User: The target is a 4-fold beta flower domain-containing protein from Acidobacteriota, possibly just one domain: MERPLYDLNGQAVAYIADDGERTICLWNGLAVAYIDEQLDCYGWNGQCLGWIEGGVLFDDRGQGVGFLRAEYSTRLRSEPGRQAKIVKRAKHPKSPPCPRPARPRGNSHLPLIDFLKAGAIDRA

The starting binder is a nanobody: QVQLQESGGGLVQPGGSLTLSCAASGYVSGIDKWGWFRQAPGKENEGVAAIVIDLDLKTYADSVKGRFTISRDNAKDTVYLRMNSLKPEDTAIYYCASSRHSGRDFTDMDYWGQGTQVTVSS

Modelled complex:
Amino acid sequence: MERPLYDLNGQAVAYIADDGERTICLWNGLAVAYIDEQLDCYGWNGQCLGWIEGGVLFDDRGQGVGFLRAEYSTRLRSEPGRQAKIVKRAKHPKSPPCPRPARPRGNSHLPLIDFLKAGAIDRA
Amino acid sequence: QVQLQESGGGLVQPGGSLTLSCAASGYVSGIDKWGWFRQAPGKENEGVAAIVIDLDLKTYADSVKGRFTISRDNAKDTVYLRMNSLKPEDTAIYYCASSRHSGRDFTDMDYWGQGTQVTVSS
């Protein structure tokens, strides 16, 4: 089952595809990011966007932008229908990973959808 | 704050199988990673298998790939190590460990169990 990725308001805006590569697709089917074996979150454009820790997606400043565990919210919103996946382009080579602060730095003001779109290679 | 208890160890003949269990209790919220480690007599502790819960990302030591399987029961705070095709060199005390920190698969473990003995002998 392809796991939803929730924003801080409890809205599923993306999901982790069941493709063996931990691809993050937006709800419209566009692949924009992925989680590597070191739990860093990279954009399709090769930029390190953040990382996963404890079921929370952190941005490169160590602020939480989204989460994987439904129990982290008391108010999950209804999920819209997912669109068909868009044909993936080749990933760009990875940049160096984000430095990780020793402790979480609160919640990001950046919406999860905008955080993920920064990883796209083509906005068309 | 988190207690880990291994079980399922014992004596088995070469080529045999065992399944180890690790039950967690206490404040288990926020655990992200589980691992199995082993220490043979006179040797250093080594990572055997690890799983990152949310991503089902599994990693194995080369010496156990294809023979050992780590798994987790999502409805319980329990992790398993199924060990098949056991060899005398697998003889060790096996430890369960867990972490609230994600990272490299065998590093940064916060909590450790007491261990369970696995002996593989003819």

What is the site like?

Reply: It spans target strands carrying I16, L39, I52 and E53, loops carrying R3, R22, E37, L68, R69 and R100, and a helical stretch around Y72. Both chains are numbered sequentially, without an antibody scheme. Every structure here, and every verdict on binding, is computed rather than measured. The starting nanobody, our first reference, has no reliable pose.

User: True or false: D54->S and L55->I in CDR2, with R100->Y and H101->I in CDR3, strengthen predicted binding.

Reply: False; predicted binding gets weaker. Neither design settles onto the target convincingly, so there are no contacts to explain the drop.

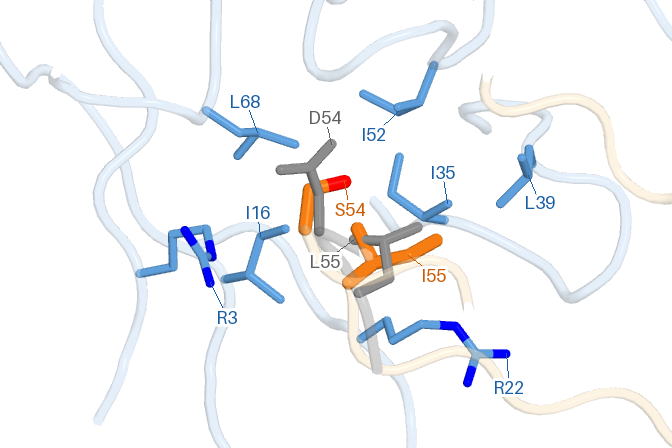
D54->S and L55->I near target R3, I16, R22 and L68, with old side chains gray, new ones orange and target residues blue. The close-ups each come from a single predicted structure, whose polar contacts are dashed; some don't hold up in repeat predictions, and the text doesn't count them.

User: Gain, loss or no change from L57->P in CDR2 and G103->A in CDR3?

Reply: A predicted loss. Both edits restrict backbone freedom, but with the placement still uncertain, the cause is unknown. The starting design remains the reference.

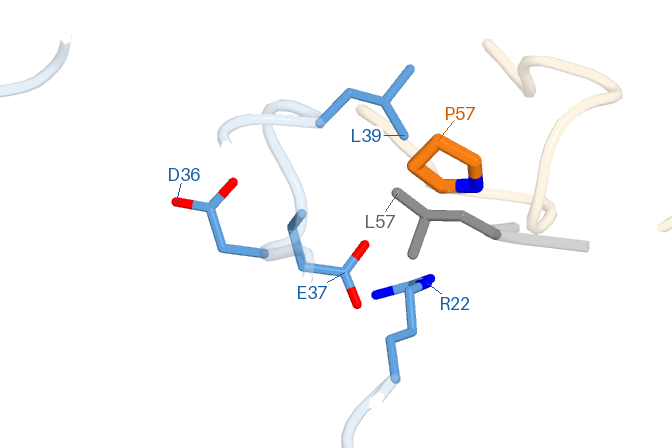
L57->P near target R22, E37 and L39.

User: Predict the consequence of V52->E and I53->W, both in CDR2, for target engagement.

Reply: Probably stronger engagement. A credible pose appears, with E52 resting against target L39 and W53 grazing target R69. Glutamate can pack through its methylenes, and an indole ring suits arginine's flat end, though neither edit can be credited alone. This becomes the reference.

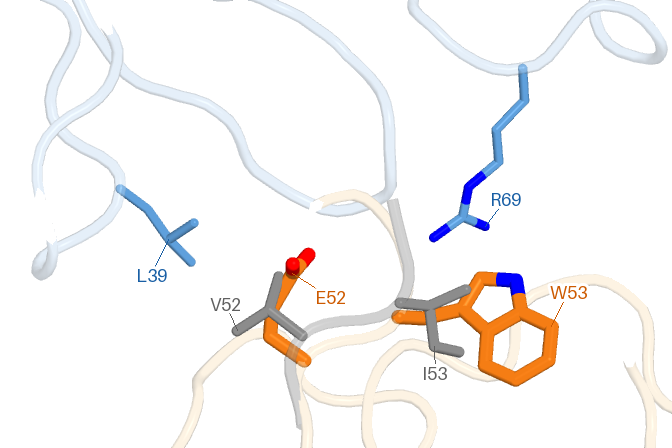
V52->E and I53->W with target L39 and R69.

User: Is the candidate with L57->K and, in CDR3, R104->D a stronger predicted binder than the reference?

Reply: No, far weaker, and the pose becomes unreliable. In the reference, L57 lies against target R22, E37 and L39, while R104 forms a salt bridge with that E37 and hydrogen-bonds to its backbone. Aspartate would face a like charge there, a plausible contributor.

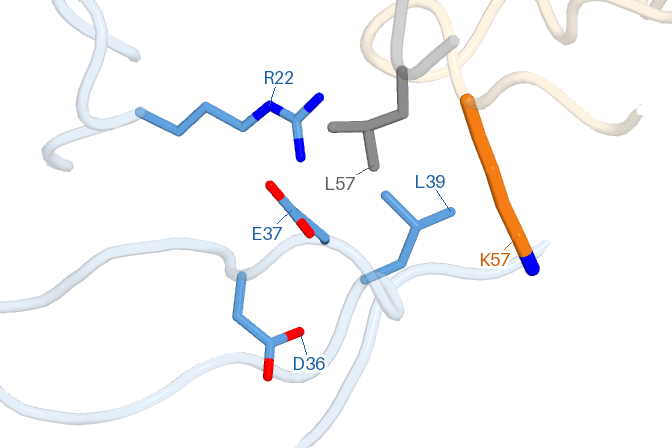
L57->K near target R22, D36, E37 and L39.

User: Categorise D54->S with R100->I: affinity-enhancing, affinity-reducing or affinity-neutral?

Reply: Strongly affinity-reducing in the prediction, with no dependable pose. D54 forms salt bridges with target R3 and R69, which serine cannot, while the binder's R100 has no lasting contact. The pair doesn't reveal which edit is responsible.

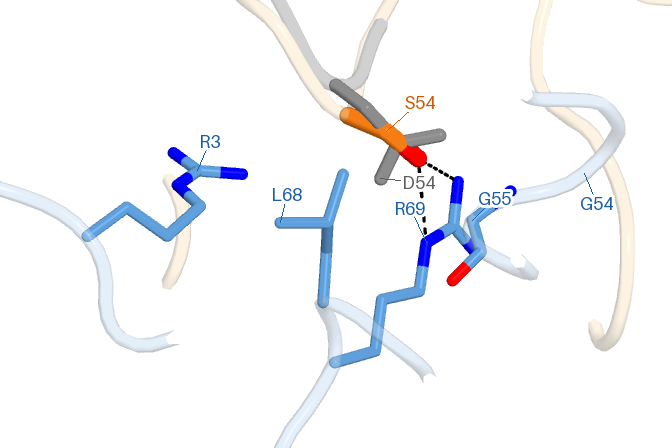
D54->S among target R3, G55, L68 and R69.

User: True or false: K33->R in CDR1, together with D54->S, L55->V and G103->S, strengthens predicted binding.

Reply: True, predicted binding improves greatly. L55 touches target R22 and I35, whereas V55 nestles against I16, R22 and I52. S54 gives up the salt bridges but stays against target L68 and R69. R33 now brushes target L39, and S103 loses glycine's faint contact with it.

Elsewhere, the binder's I31 and W53 gain backbone hydrogen bonds to target R69 and R3 respectively, while R104 loses its bonds to target E37. Smaller CDR2 side chains may let the loop seat better, but D54->S also appears in losing candidates, so context seems to matter. All four edits enter the reference.

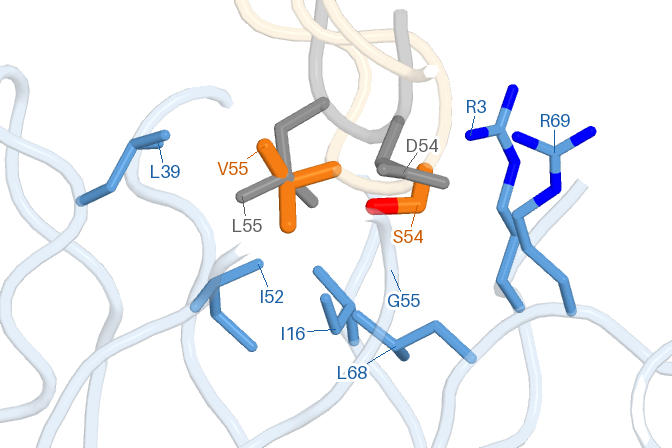
D54->S and L55->V with target R3, I16, I52, L68 and R69.

User: Gain, loss or no change from H101->T and F106->W in CDR3?

Reply: A predicted gain, which the contacts don't explain. H101 packs against target E53 but threonine only skims it, and W106 loses phenylalanine's light touch on target E37. Both edits are carried forward.

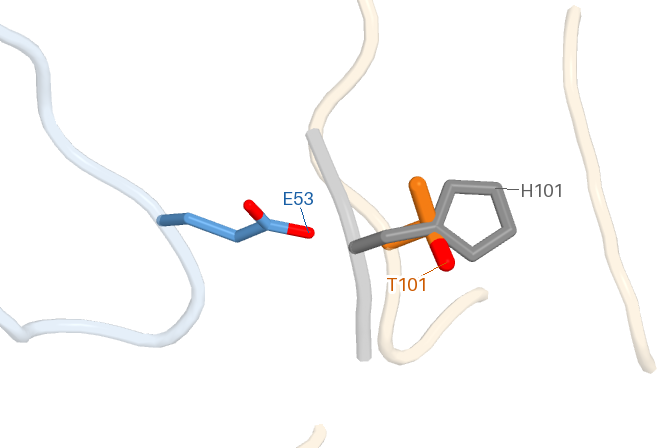
H101->T beside target E53.

User: Predict the consequence of L57->K with R100->K for engagement.

Reply: Probably much weaker engagement. K57 keeps leucine's neighbours, target R22, E37 and L39, and even adds a salt bridge and hydrogen bond to E37. The binder's position 100 stays at the fringe, near target E53. The contacts offer no clear cause, and show that an added salt bridge need not mean a better design.

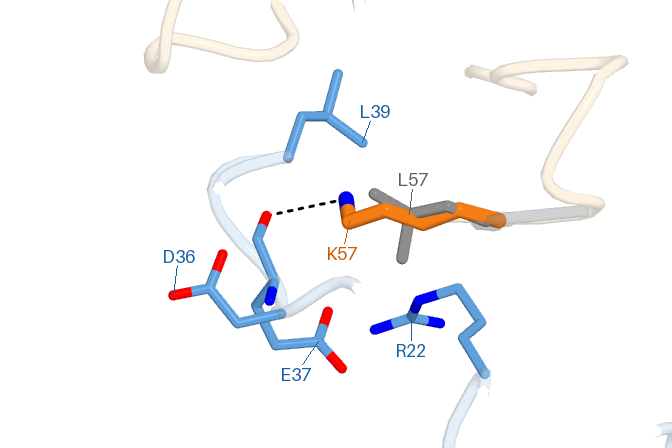
L57->K with target R22, E37 and L39.

User: Is the candidate with D32->S in CDR1, plus E52->M, V55->N and T101->Y, a stronger predicted binder?

Reply: No, far weaker, and its placement is uncertain. Serine cannot keep D32's salt bridge to target R69, and asparagine brings a polar amide to where V55 meets target I16 and I52. Either could hurt, as could replacing E52 at target L39 or enlarging T101 beside target E53.

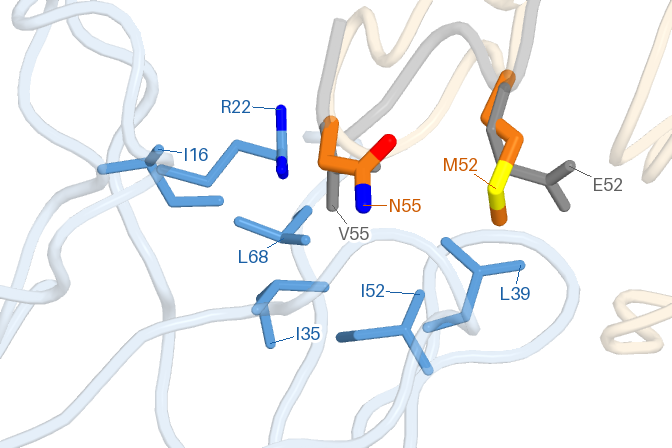
V55->N and E52->M, laid onto the reference pose, near target I16, L39 and I52.

User: How would you categorise R100->G with S102->R, both in CDR3?

Reply: As affinity-reducing, by prediction. Like serine, R102 contacts target E53 and R100, and it adds a salt bridge to E53 and hydrogen bonds to the target backbone at P101 and A102. G100 remains marginal. However, W53 loses its packing on target R69, and L57 on target L39, so the new CDR3 contacts may come at CDR2's expense.

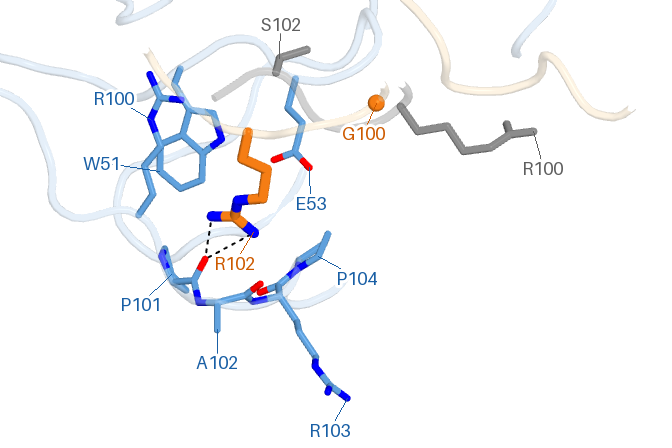
S102->R and R100->G with target E53, R100, P101 and A102.

User: True or false: V55->L with L57->D strengthens predicted binding.

Reply: False; predicted binding gets much weaker and no clear pose remains. Leucine restores bulk where valine fits against target I16, R22 and I52. Aspartate replaces a greasy contact with a negative charge beside target E37 and L39. Both are plausible costs.

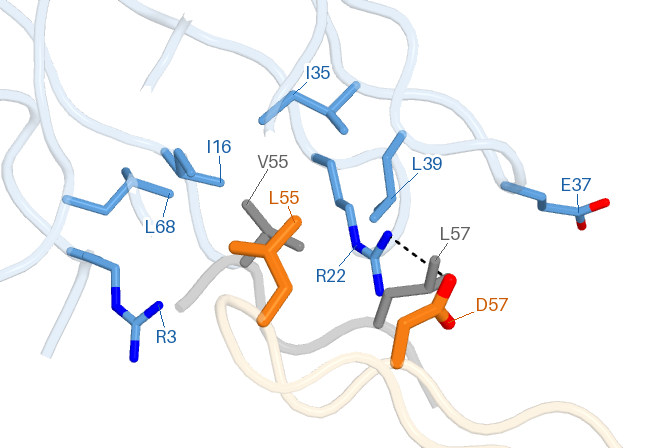
V55->L and L57->D near target I16, R22, E37 and L39.

User: Gain, loss or no change from S102->L and R104->E?

Reply: A large predicted loss, without a trustworthy pose. In this reference, R104 lies against target Q38 and R100 and forms a salt bridge with target D40, which glutamate would likely repel. Leucine may also crowd the spot S102 occupies by target E53.

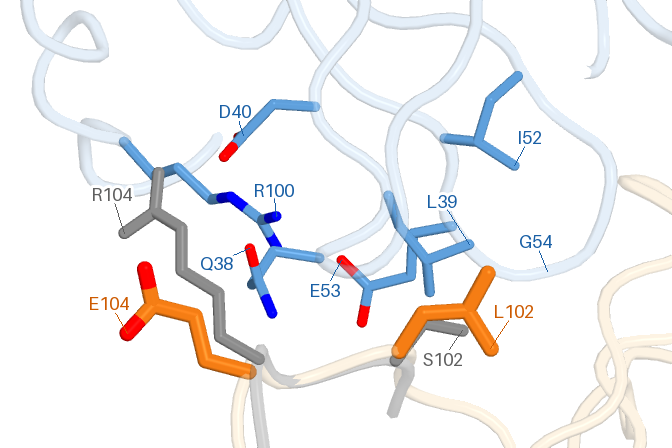
S102->L and R104->E, laid onto the reference pose, near target Q38, D40, E53 and R100.

User: Predict the consequence of G30->A in CDR1, along with D32->N, V55->I and L57->I.

Reply: Probably much weaker engagement. A30 loses glycine's slight contact with target G54 and Y72, and neutral N32 loses the salt bridge to target R69. I55 trades target I52 for I35 and L68, and I57 no longer reaches target E37. The backbone hydrogen bonds from the binder's I31 and W53 also vanish, suggesting that these conservative edits together loosen the hold on target R69 and R3.

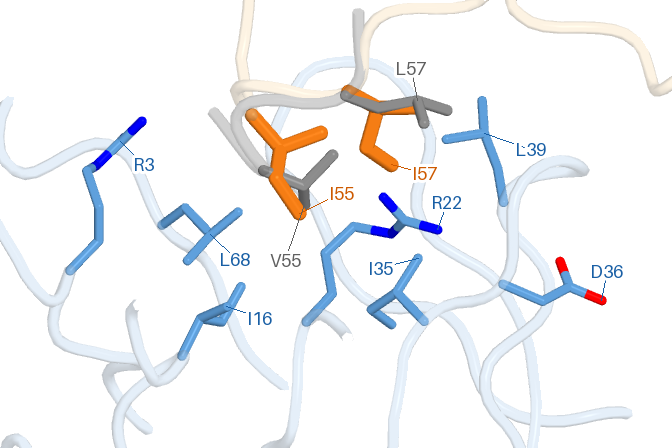
V55->I and L57->I with target I16, R22, I35, L39 and L68.

User: Is the W53->L, T101->V candidate a stronger predicted binder?

Reply: No, weaker. L53 keeps the backbone hydrogen bond to target R3 but loses tryptophan's packing against target R3 and R69, and framework N74 loses its hydrogen bond to that R69. V101, like threonine, only grazes target E53, so the missing ring is the likelier cause.

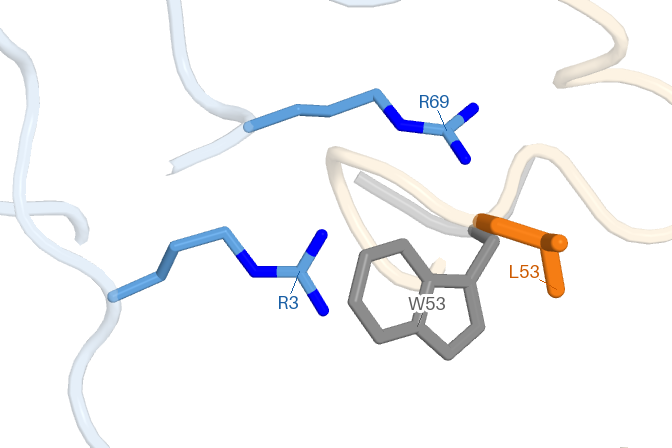
W53->L with target R3 and R69.

User: Which category fits S54->L with T101->K?

Reply: Strongly affinity-reducing, as modelled. L54 keeps serine's contacts with target L68 and R69 and gains packing and a backbone hydrogen bond at target R3. But W53 loses its own bond to that R3 and its packing on target R69, and V55 leaves target I52. Leucine may be displacing its neighbours, while K101 makes no salt bridge with nearby target E53.

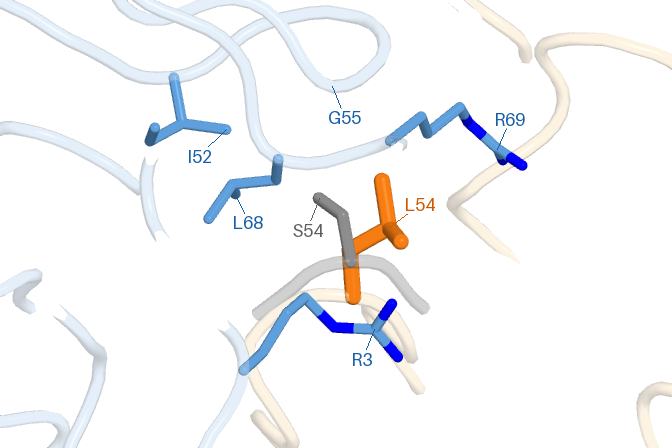
S54->L among target R3, I52, L68 and R69.

User: True or false: S54->A, D56->G and L57->Y in CDR2, with S102->N, strengthen predicted binding.

Reply: False; predicted binding gets far weaker and the pose is no longer credible. The edits alter S54's contact with target L68 and R69, D56's light touch on target R3, L57's packing around target L39 and S102's fit by target E53. No single cause can be picked out.

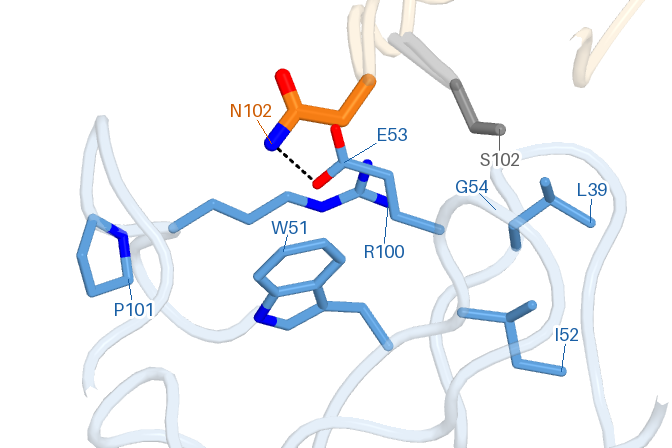
S102->N near target I52, E53, G54 and R100.

User: Which design is best overall?

Reply: The one carrying K33->R, V52->E, I53->W, D54->S, L55->V, H101->T, G103->S and F106->W. It has a confident modelled interface and far better predicted binding than the start: QVQLQESGGGLVQPGGSLTLSCAASGYVSGIDRWGWFRQAPGKENEGVAAIEWSVDLKTYADSVKGRFTISRDNAKDTVYLRMNSLKPEDTAIYYCASSRTSSRDWTDMDYWGQGTQVTVSS

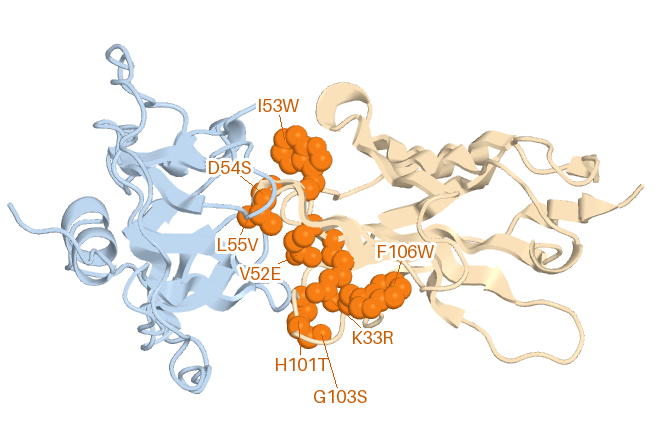
The final complex, with the target pale blue, the binder pale orange and side chains that differ from the start as orange spheres.

User: What does this target want from a binder?

Reply: The predictions favor an interface centred on CDR2: a large aromatic at 53 against target R3 and R69, a small serine at 54, a compact valine at 55 against target I16 and I52, and E52 and L57 on target L39. In CDR1, they favor acidic D32 paired with target R69, which also bonds to the binder's I31 backbone and framework N74. In CDR3, they favor a small polar residue at 102 by target E53 and arginine at 104 by target D40.

They argue against acids at binder position 104, added bulk at 54, 55 or 102, and replacing D32, L57 or the binder's R100, even though that arginine hardly meets the target. Edits always come in groups, so each preference is an inference. Above all, the predictions discourage gaining a local contact while disturbing CDR2's packing.